Researcher: What surface does this minibinder cover? Its target is SMR, a Small MutS-related domain protein from Brachyspira.

Target sequence: MSKIKNYHYKGNENYDDSSIIYKKFFRDGYYVIDLHYLKKEKAIKALEDTIFNDYFLKKISCPLEIVYGRGNNSIDGYCRLKNYIIEKLDDLKREKFIKLWEFKRYTKYGAIIAYINN

Starting binder, 68 residues: MLPKDGEKIMESGLEDMDFSKYNIEELKDMIDALKEMLGKAKNPDFKEIITKAIIRAENELKIKEAEQ

Predicted starting complex, target first:
């Protein structure tokens, strides 16, 4: 596994629930995961898998940007995914898997930056 | 589900992980990552889940090494 940066495995190869699409890419010094169309269970699992596979296993070192959406094209309202992601990040911080998290400033699309403790 | 409990979120990923799908080098890297996480974890229940995952991964590694 010497090419850890190329290794984008998400827990196993059978996890190609690829029909449940979320995008992963590097942008502006962040590793970005775009979860905003996912239901809460799948979004939380994608976050967990990204932290284990990409940060602890593959040793990515830049901060993680988590796009949870704003609800502009949705309902509405209320951004349920946001609260679930915050709850998860607080758990991860208590376990020392992340150092801290903060809302991304100056953007309209709803995102959090998490600093992983790897 | 009835939320009782503590911090089950990482558990669902690790408790059910199937290590038989990975080759020897992947297993070694995964074991190293799990050990790093074990050293950070604070919650005893989560430590137990990580420890059990390490054991399952180490058992699979032994199987794969014996097949070489």
């Amino acid at each position: 596994m010497s090419k850890i940066k190329n290794y984008h495995y998400k827990g196993n190869e059978n996890y190609d629930d690829s029909s449940i699409i979320y995008k992963k890419f590097f942008r502006d010094g962040y590793y970005v995961i775009d979860l905003h169309y996912l239901k809460k269970e799948k979004a939380i699992k994608a976050l967990e898998d990204t932290i284990f596979n990409d940060y602890f296993l593959k040793k990515i070192s830049c901060p993680l940007e988590i796009v949870y959406g704003r609800g502009n094209n949705s309902i509405d309202g209320y951004c349920r995914l946001k609260n679930y992601i915050i709850e998860k990040l607080d758990d991860l911080k208590r376990e020392k898997f992340i150092k801290l998290w903060e809302f991304k400033r100056y953007t309209k699309y709803g995102a959090i930056i998490a600093y992983i403790n790897n | 589900m009835l939320p009782k409990d503590g911090e089950k979120i990482m558990e669902s990923g690790l408790e059910d992980m199937d290590f038989s799908k990975y080759n020897i080098e992947e297993l070694k890297d995964m074991i190293d990552a799990l050990k790093e996480m074990l050293g950070k974890a604070k919650n005893p229940d989560f430590k137990e889940i990580i420890t059990k995952a390490i054991i399952r991964a180490e058992n699979e590694l032994k199987i794969k090494e014996a097949e070489q």

Modeller: It covers a hydrophobic patch formed by target F52, F56, L57 and F97, with charged K59, E95 and K96 at the rim. The binder's second helix lays M30, A33, L34 and M37 across the patch, and the following loop meets target E95. All the structures and effects discussed here are computed predictions, plausible but untested by experiment.

Researcher: With the starting design as the reference, what does G13A do?

Modeller: Predicted affinity decreases. G13, in the binder's first helix, only grazes target K45 and E48, and the alanine design has no reliable bound arrangement. There may be little room for a methyl group, but these faint contacts do not settle the cause.

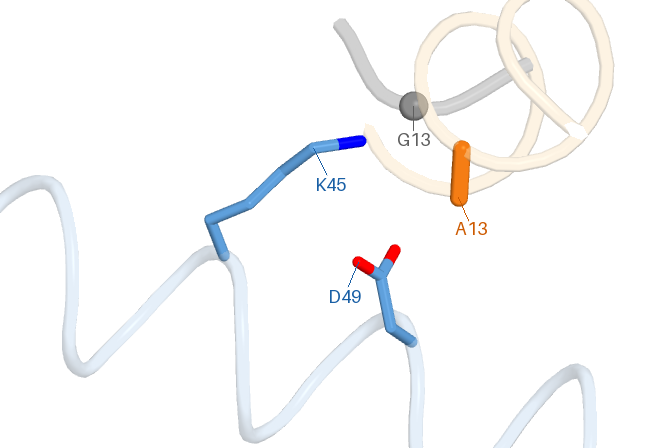
G13A is shown with target K45 and D49, with the old residue in gray, the new in orange and target residues in blue. Throughout, dashed lines are the polar contacts of just the one model drawn; the text goes by what most predictions agree on, which may be fewer bonds.

Researcher: What about E36V/K40W, in the second helix?

Modeller: Predicted binding is reduced. In the reference, binder E36 rests against target F56 and forms a salt bridge with K59. Binder K40 lies along target F56, K96, F97 and N117, hydrogen bonding to the N117 backbone. The new design cannot be placed with confidence. Valine cannot keep the salt bridge and tryptophan may be too bulky, so either could be responsible.

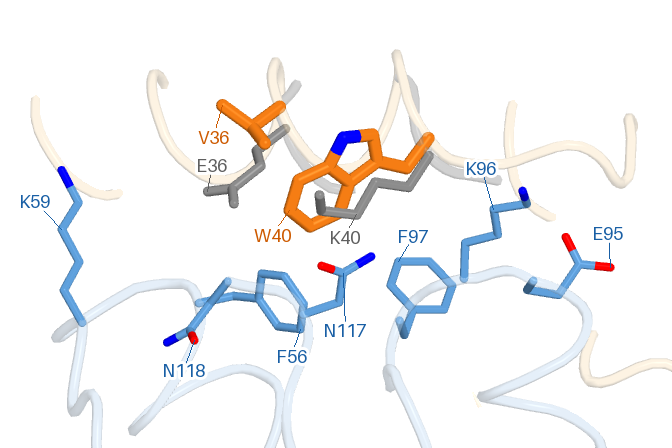
E36V/K40W is shown with target F56, K59, K96, F97 and N117.

Researcher: And E36Q alone?

Modeller: Predicted binding is essentially unchanged, so the reference stays. The binder shifts, while glutamine keeps the contact with target F56 and exchanges the salt bridge to K59 for a hydrogen bond. A neutral polar side chain of similar length apparently serves as well as the charged one.

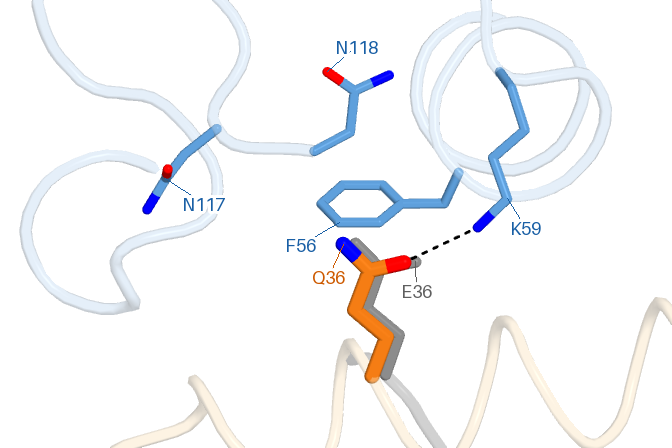
E36Q appears beside target F56 and K59.

Researcher: How does K40T fare?

Modeller: It lowers predicted affinity, and no dependable pose emerges. Lysine's long hydrocarbon stem reaches target F56 and F97. Threonine is probably too short to cover those rings, and its branching next to the backbone is less suited to a helix.

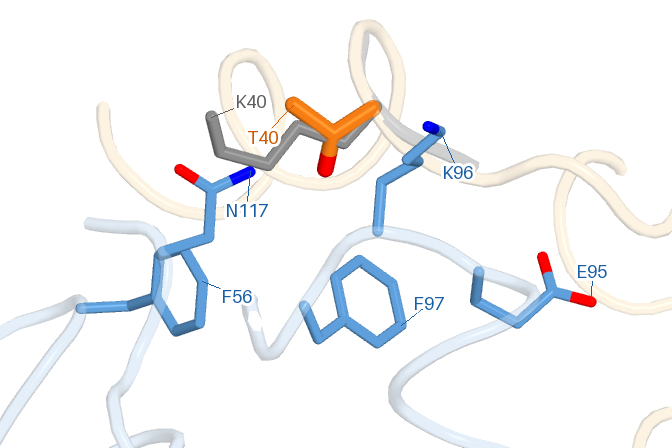
K40T is laid onto the reference pose near target F56, K96, F97 and N117.

Researcher: What happens with M30F/A41K?

Modeller: Predicted binding is reduced, and the binder's placement becomes uncertain. In the reference, helical M30 sits against target F52 and L57, while loop residue A41 just brushes target E95 and F97. A rigid ring might fit less well than flexible methionine, or lysine might bring charge too near the hydrophobic patch. This design does not separate the two.

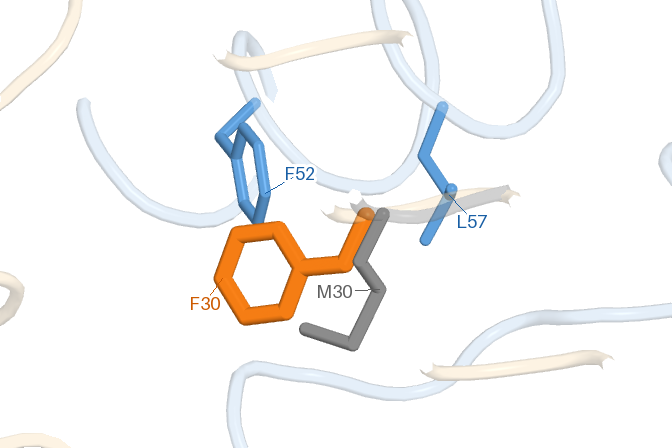
M30F is laid onto the reference pose beside target F52 and L57.

Researcher: What does M10L do, in the loop before the first helix?

Modeller: Predicted affinity decreases. Binder M10 has no consistent target contact in the reference, and the leucine design yields no trustworthy pose, so the contacts leave this loss unexplained.

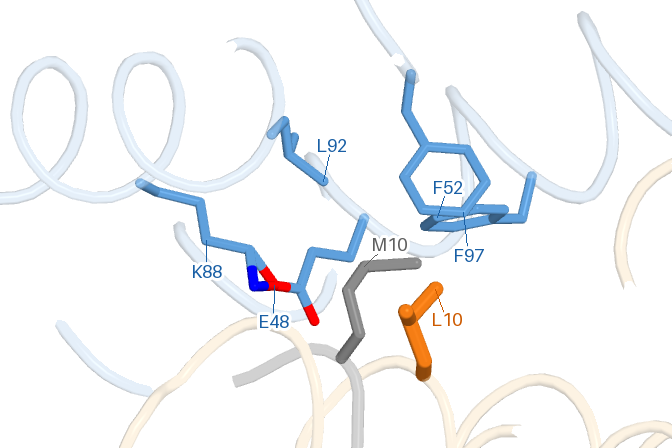
M10L is shown with target E48, F52, K88, L92 and F97.

Researcher: And I9P/K40L?

Modeller: Predicted affinity increases greatly, and this design becomes the reference. The binder repositions. Its loop residue I9 lightly touches target E48 and K88, whereas P9 has no lasting contact. Binder L40 retains target F56 and F97 but gives up lysine's contacts with K96 and N117, including the hydrogen bond. Leucine plausibly suits the two rings by offering nonpolar surface without a charge, and proline may stiffen the loop. Neither replacement can take the credit alone.

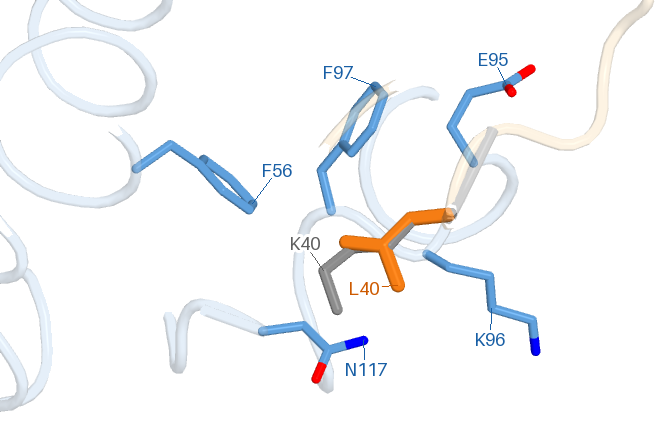
K40L is shown among target F56, K96, F97 and N117.

Researcher: On that background, what does E11K/S12I do?

Modeller: Predicted binding is sharply reduced. Binder E11 and S12, where the loop enters the first helix, only skim target E48, and the new design has no reliable placement. Lysine near a glutamate might look attractive, but proximity does not guarantee a salt bridge. The sparse contacts do not account for so large a loss.

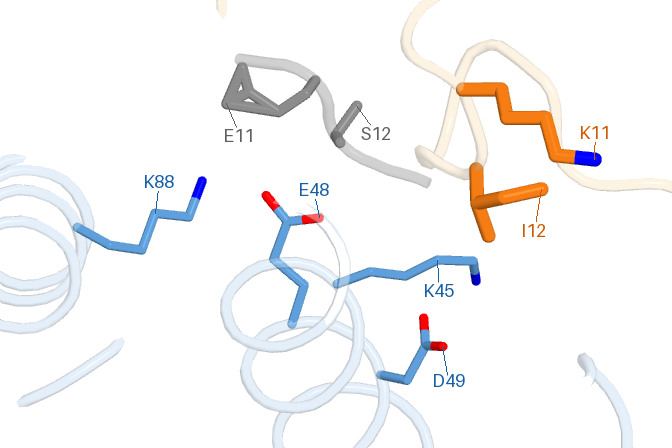
E11K/S12I is laid onto the reference pose near target K45, E48, D49 and K88.

Researcher: What about K42E, in the loop after the second helix?

Modeller: Predicted binding is improved, and the replacement is carried forward. Both residues touch target K96 and hydrogen bond through their backbone to target E95. Glutamate adds a salt bridge with K96, so turning like charges into an opposite pair probably helps. The pose also moves, bringing binder M10 against target F97, which may contribute.

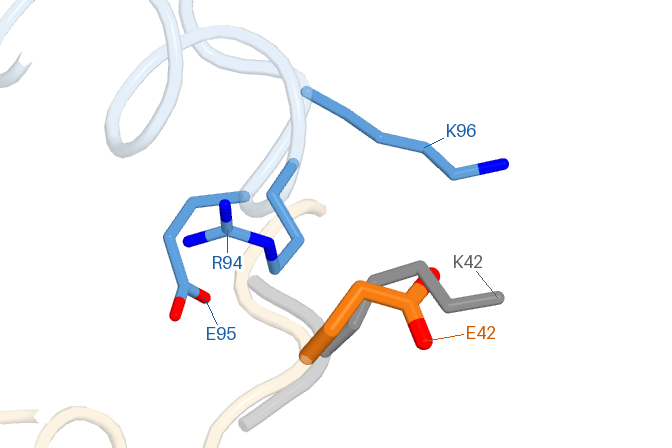
K42E appears with target R94, E95 and K96.

Researcher: How does E11F fare?

Modeller: Predicted affinity increases, making this the new reference. Binder E11 hardly reaches target E48 and K88. F11 nestles among target E48, I51, F52, L92 and F97, and its backbone hydrogen bonds to E48. The ring seems to fill a largely hydrophobic recess that glutamate leaves unused. As the binder resettles, its M10 gains target D91 and its L40 gains target K96, while its M17 leaves target F52.

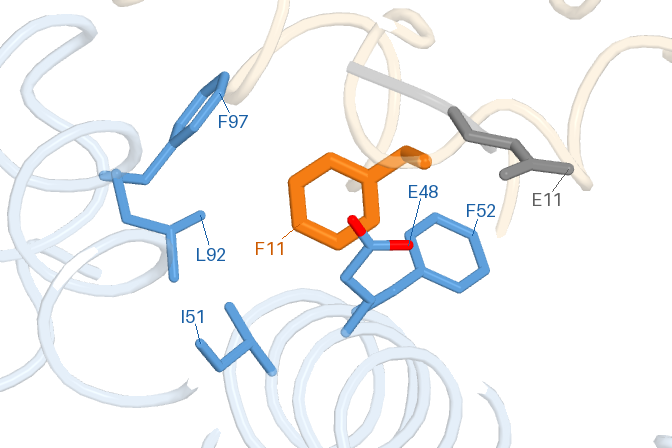
E11F is shown with target E48, I51, F52, L92 and F97, with the old binder laid onto the new pose.

Researcher: What does A41L do?

Modeller: It reduces predicted binding. Binder A41 now sits against target F97. Leucine touches both E95 and F97, but binder F46, in the third helix, trades its contact with F97 for one with E95. The larger side chain may be displacing a useful aromatic pairing, so its own extra contact brings no net benefit.

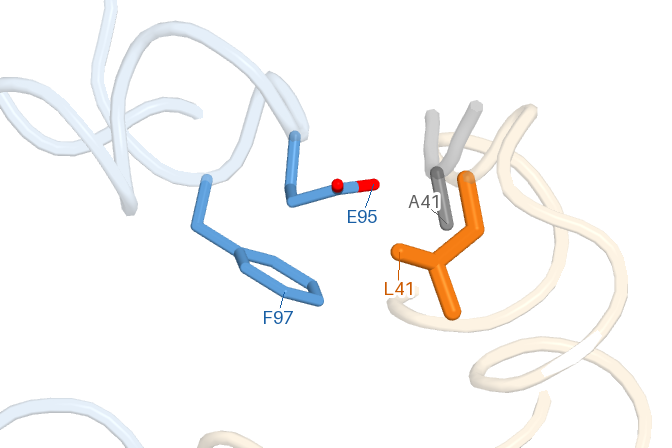
A41L is shown beside target E95 and F97.

Researcher: And M10P/E42K?

Modeller: Predicted binding is about the same, and the reference is kept. Binder M10 lies against target D91, L92, E95 and F97. Proline keeps the last two and adds a backbone hydrogen bond to target K88, while position 42 keeps its partners. In the shifted pose, binder S12 gains hydrogen bonds to target K45 and E48, but binder F11 loses its bond to E48 and binder L40 loses target K96. The gains and losses may roughly cancel.

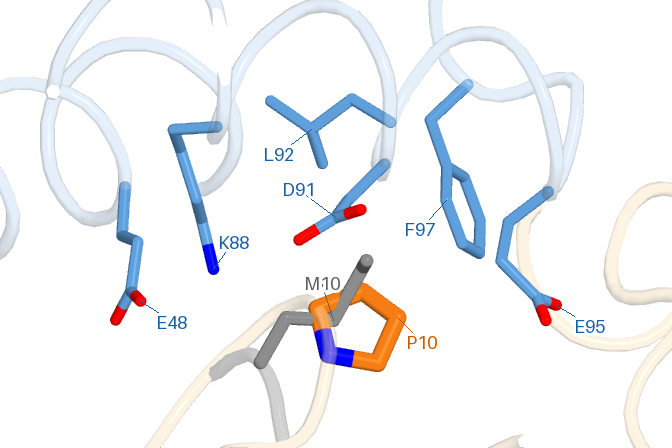
M10P is shown with target K88, D91, L92, E95 and F97.

Researcher: What does E42K do by itself?

Modeller: It leaves predicted binding essentially unchanged. Either residue touches target K96 and makes the backbone hydrogen bond to E95. The earlier salt bridge is no longer evident in the reference containing F11, which may be why charge now matters little. This also suggests that M10P is roughly neutral in the preceding design.

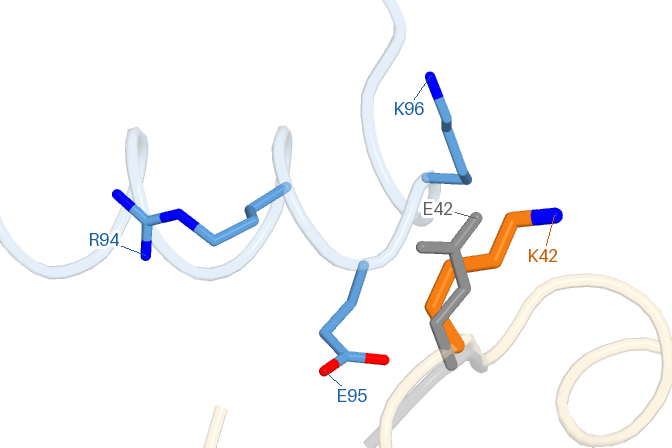
E42K appears with target R94, E95 and K96.

Researcher: And E42H?

Modeller: Again, predicted affinity holds about level, so E42 stays. Histidine preserves the same contacts with target E95 and K96. That fits a position whose hydrogen bond comes from the main chain and can survive several different side chains.

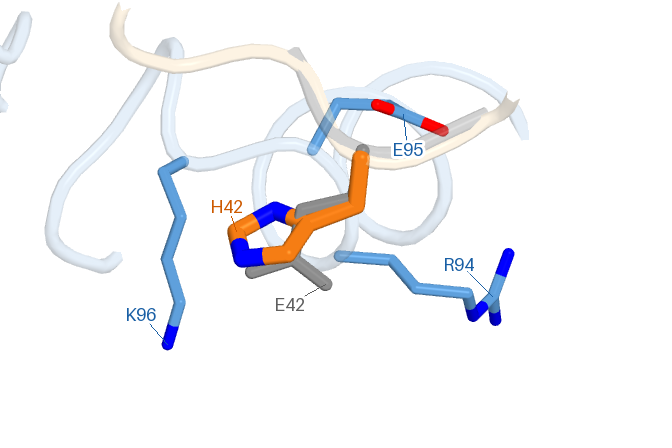
E42H is shown next to target R94, E95 and K96.

Researcher: What about E25N, early in the second helix?

Modeller: Predicted binding is effectively unchanged. Neither glutamate nor asparagine engages the target consistently there, and the replacement is not carried forward.

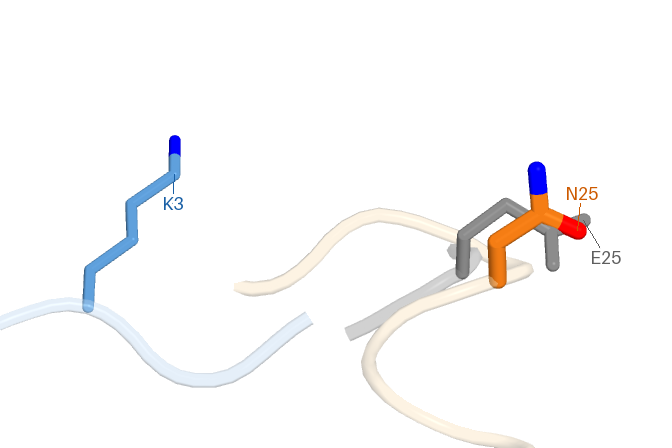
E25N is shown with target K3.

Researcher: How does M10F fare?

Modeller: Predicted affinity decreases steeply. Where methionine spans target D91, L92, E95 and F97, phenylalanine touches only L92, and the binder moves. A broad, rigid ring probably cannot follow the surface that accommodates flexible methionine or compact proline, even though the same ring suits neighbouring position 11.

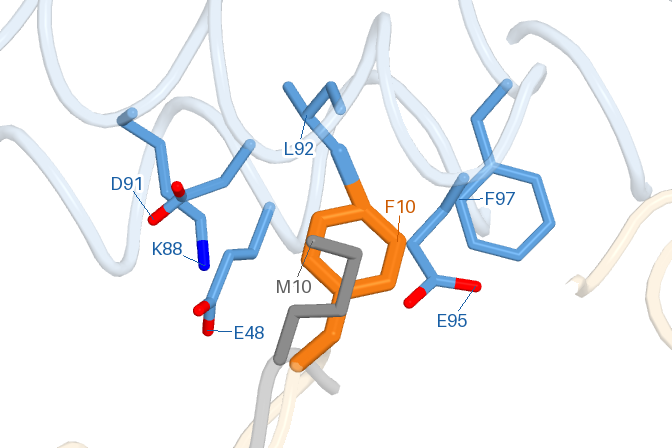
M10F is shown with target D91, L92, E95 and F97.

Researcher: What happens with L40F/E42D?

Modeller: Predicted binding is reduced. Binder F40 keeps target F56 and F97 but exchanges K96 for N117. Binder D42 only grazes target E95, losing both the backbone hydrogen bond and the K96 contact. Farther away, binder F11 loses target F52. The bulkier ring or the shorter acid could be unsettling the loop, and their effects cannot be separated.

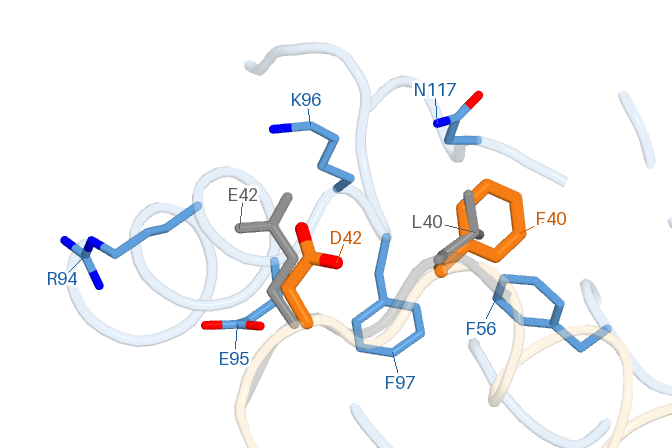
L40F/E42D is shown with target F56, E95, K96, F97 and N117.

Researcher: Which design ranks best overall?

Modeller: The one carrying I9P/E11F/K40L/K42E. Its predicted binding is greatly improved over the start, and its interface is modelled with confidence.

Its sequence is: MLPKDGEKPMFSGLEDMDFSKYNIEELKDMIDALKEMLGLAENPDFKEIITKAIIRAENELKIKEAEQ

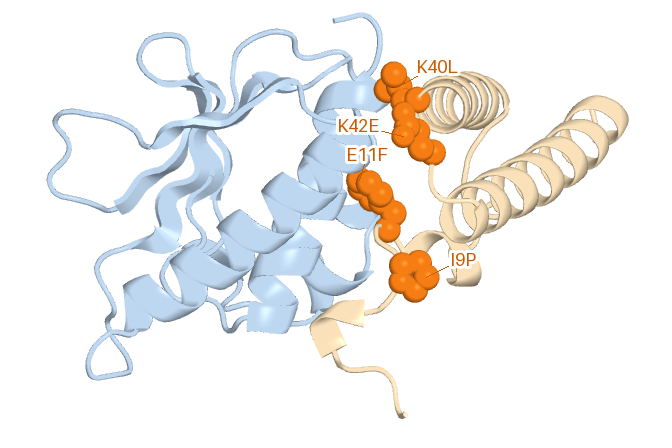
The whole complex shows the target in pale blue and the binder in pale orange, with the I9P/E11F/K40L/K42E side chains as orange spheres.

Researcher: So what does this target want from a binder?

Modeller: The predictions favor closely fitted nonpolar coverage of target F52, F56, L57 and F97. The binder's second helix supplies it through M30, A33, L34, M37 and L40, although several of these are never varied and leucine's benefit is seen only alongside P9. From the early loop, the predictions favor an aromatic F11 reaching toward target I51 and L92, with methionine beside it at position 10, where proline also seems tolerated. A small residue at binder position 41 appears to let binder F46 reach target F97.

At the rim, they favor glutamate or glutamine at binder position 36, facing target K59, and backbone hydrogen bonds from binder positions 42 and 43 to target E95. Once F11 is present, glutamate, lysine and histidine serve similarly at 42.

They disfavor alanine at binder position 13, threonine at 40, leucine at 41 and especially phenylalanine at 10, where leucine also does poorly in the starting design. Aromatics at 30 or 40, and E11K/S12I, warrant caution, though that evidence comes from paired replacements. Added hydrophobic bulk appears to raise predicted affinity only where the surface has room for it.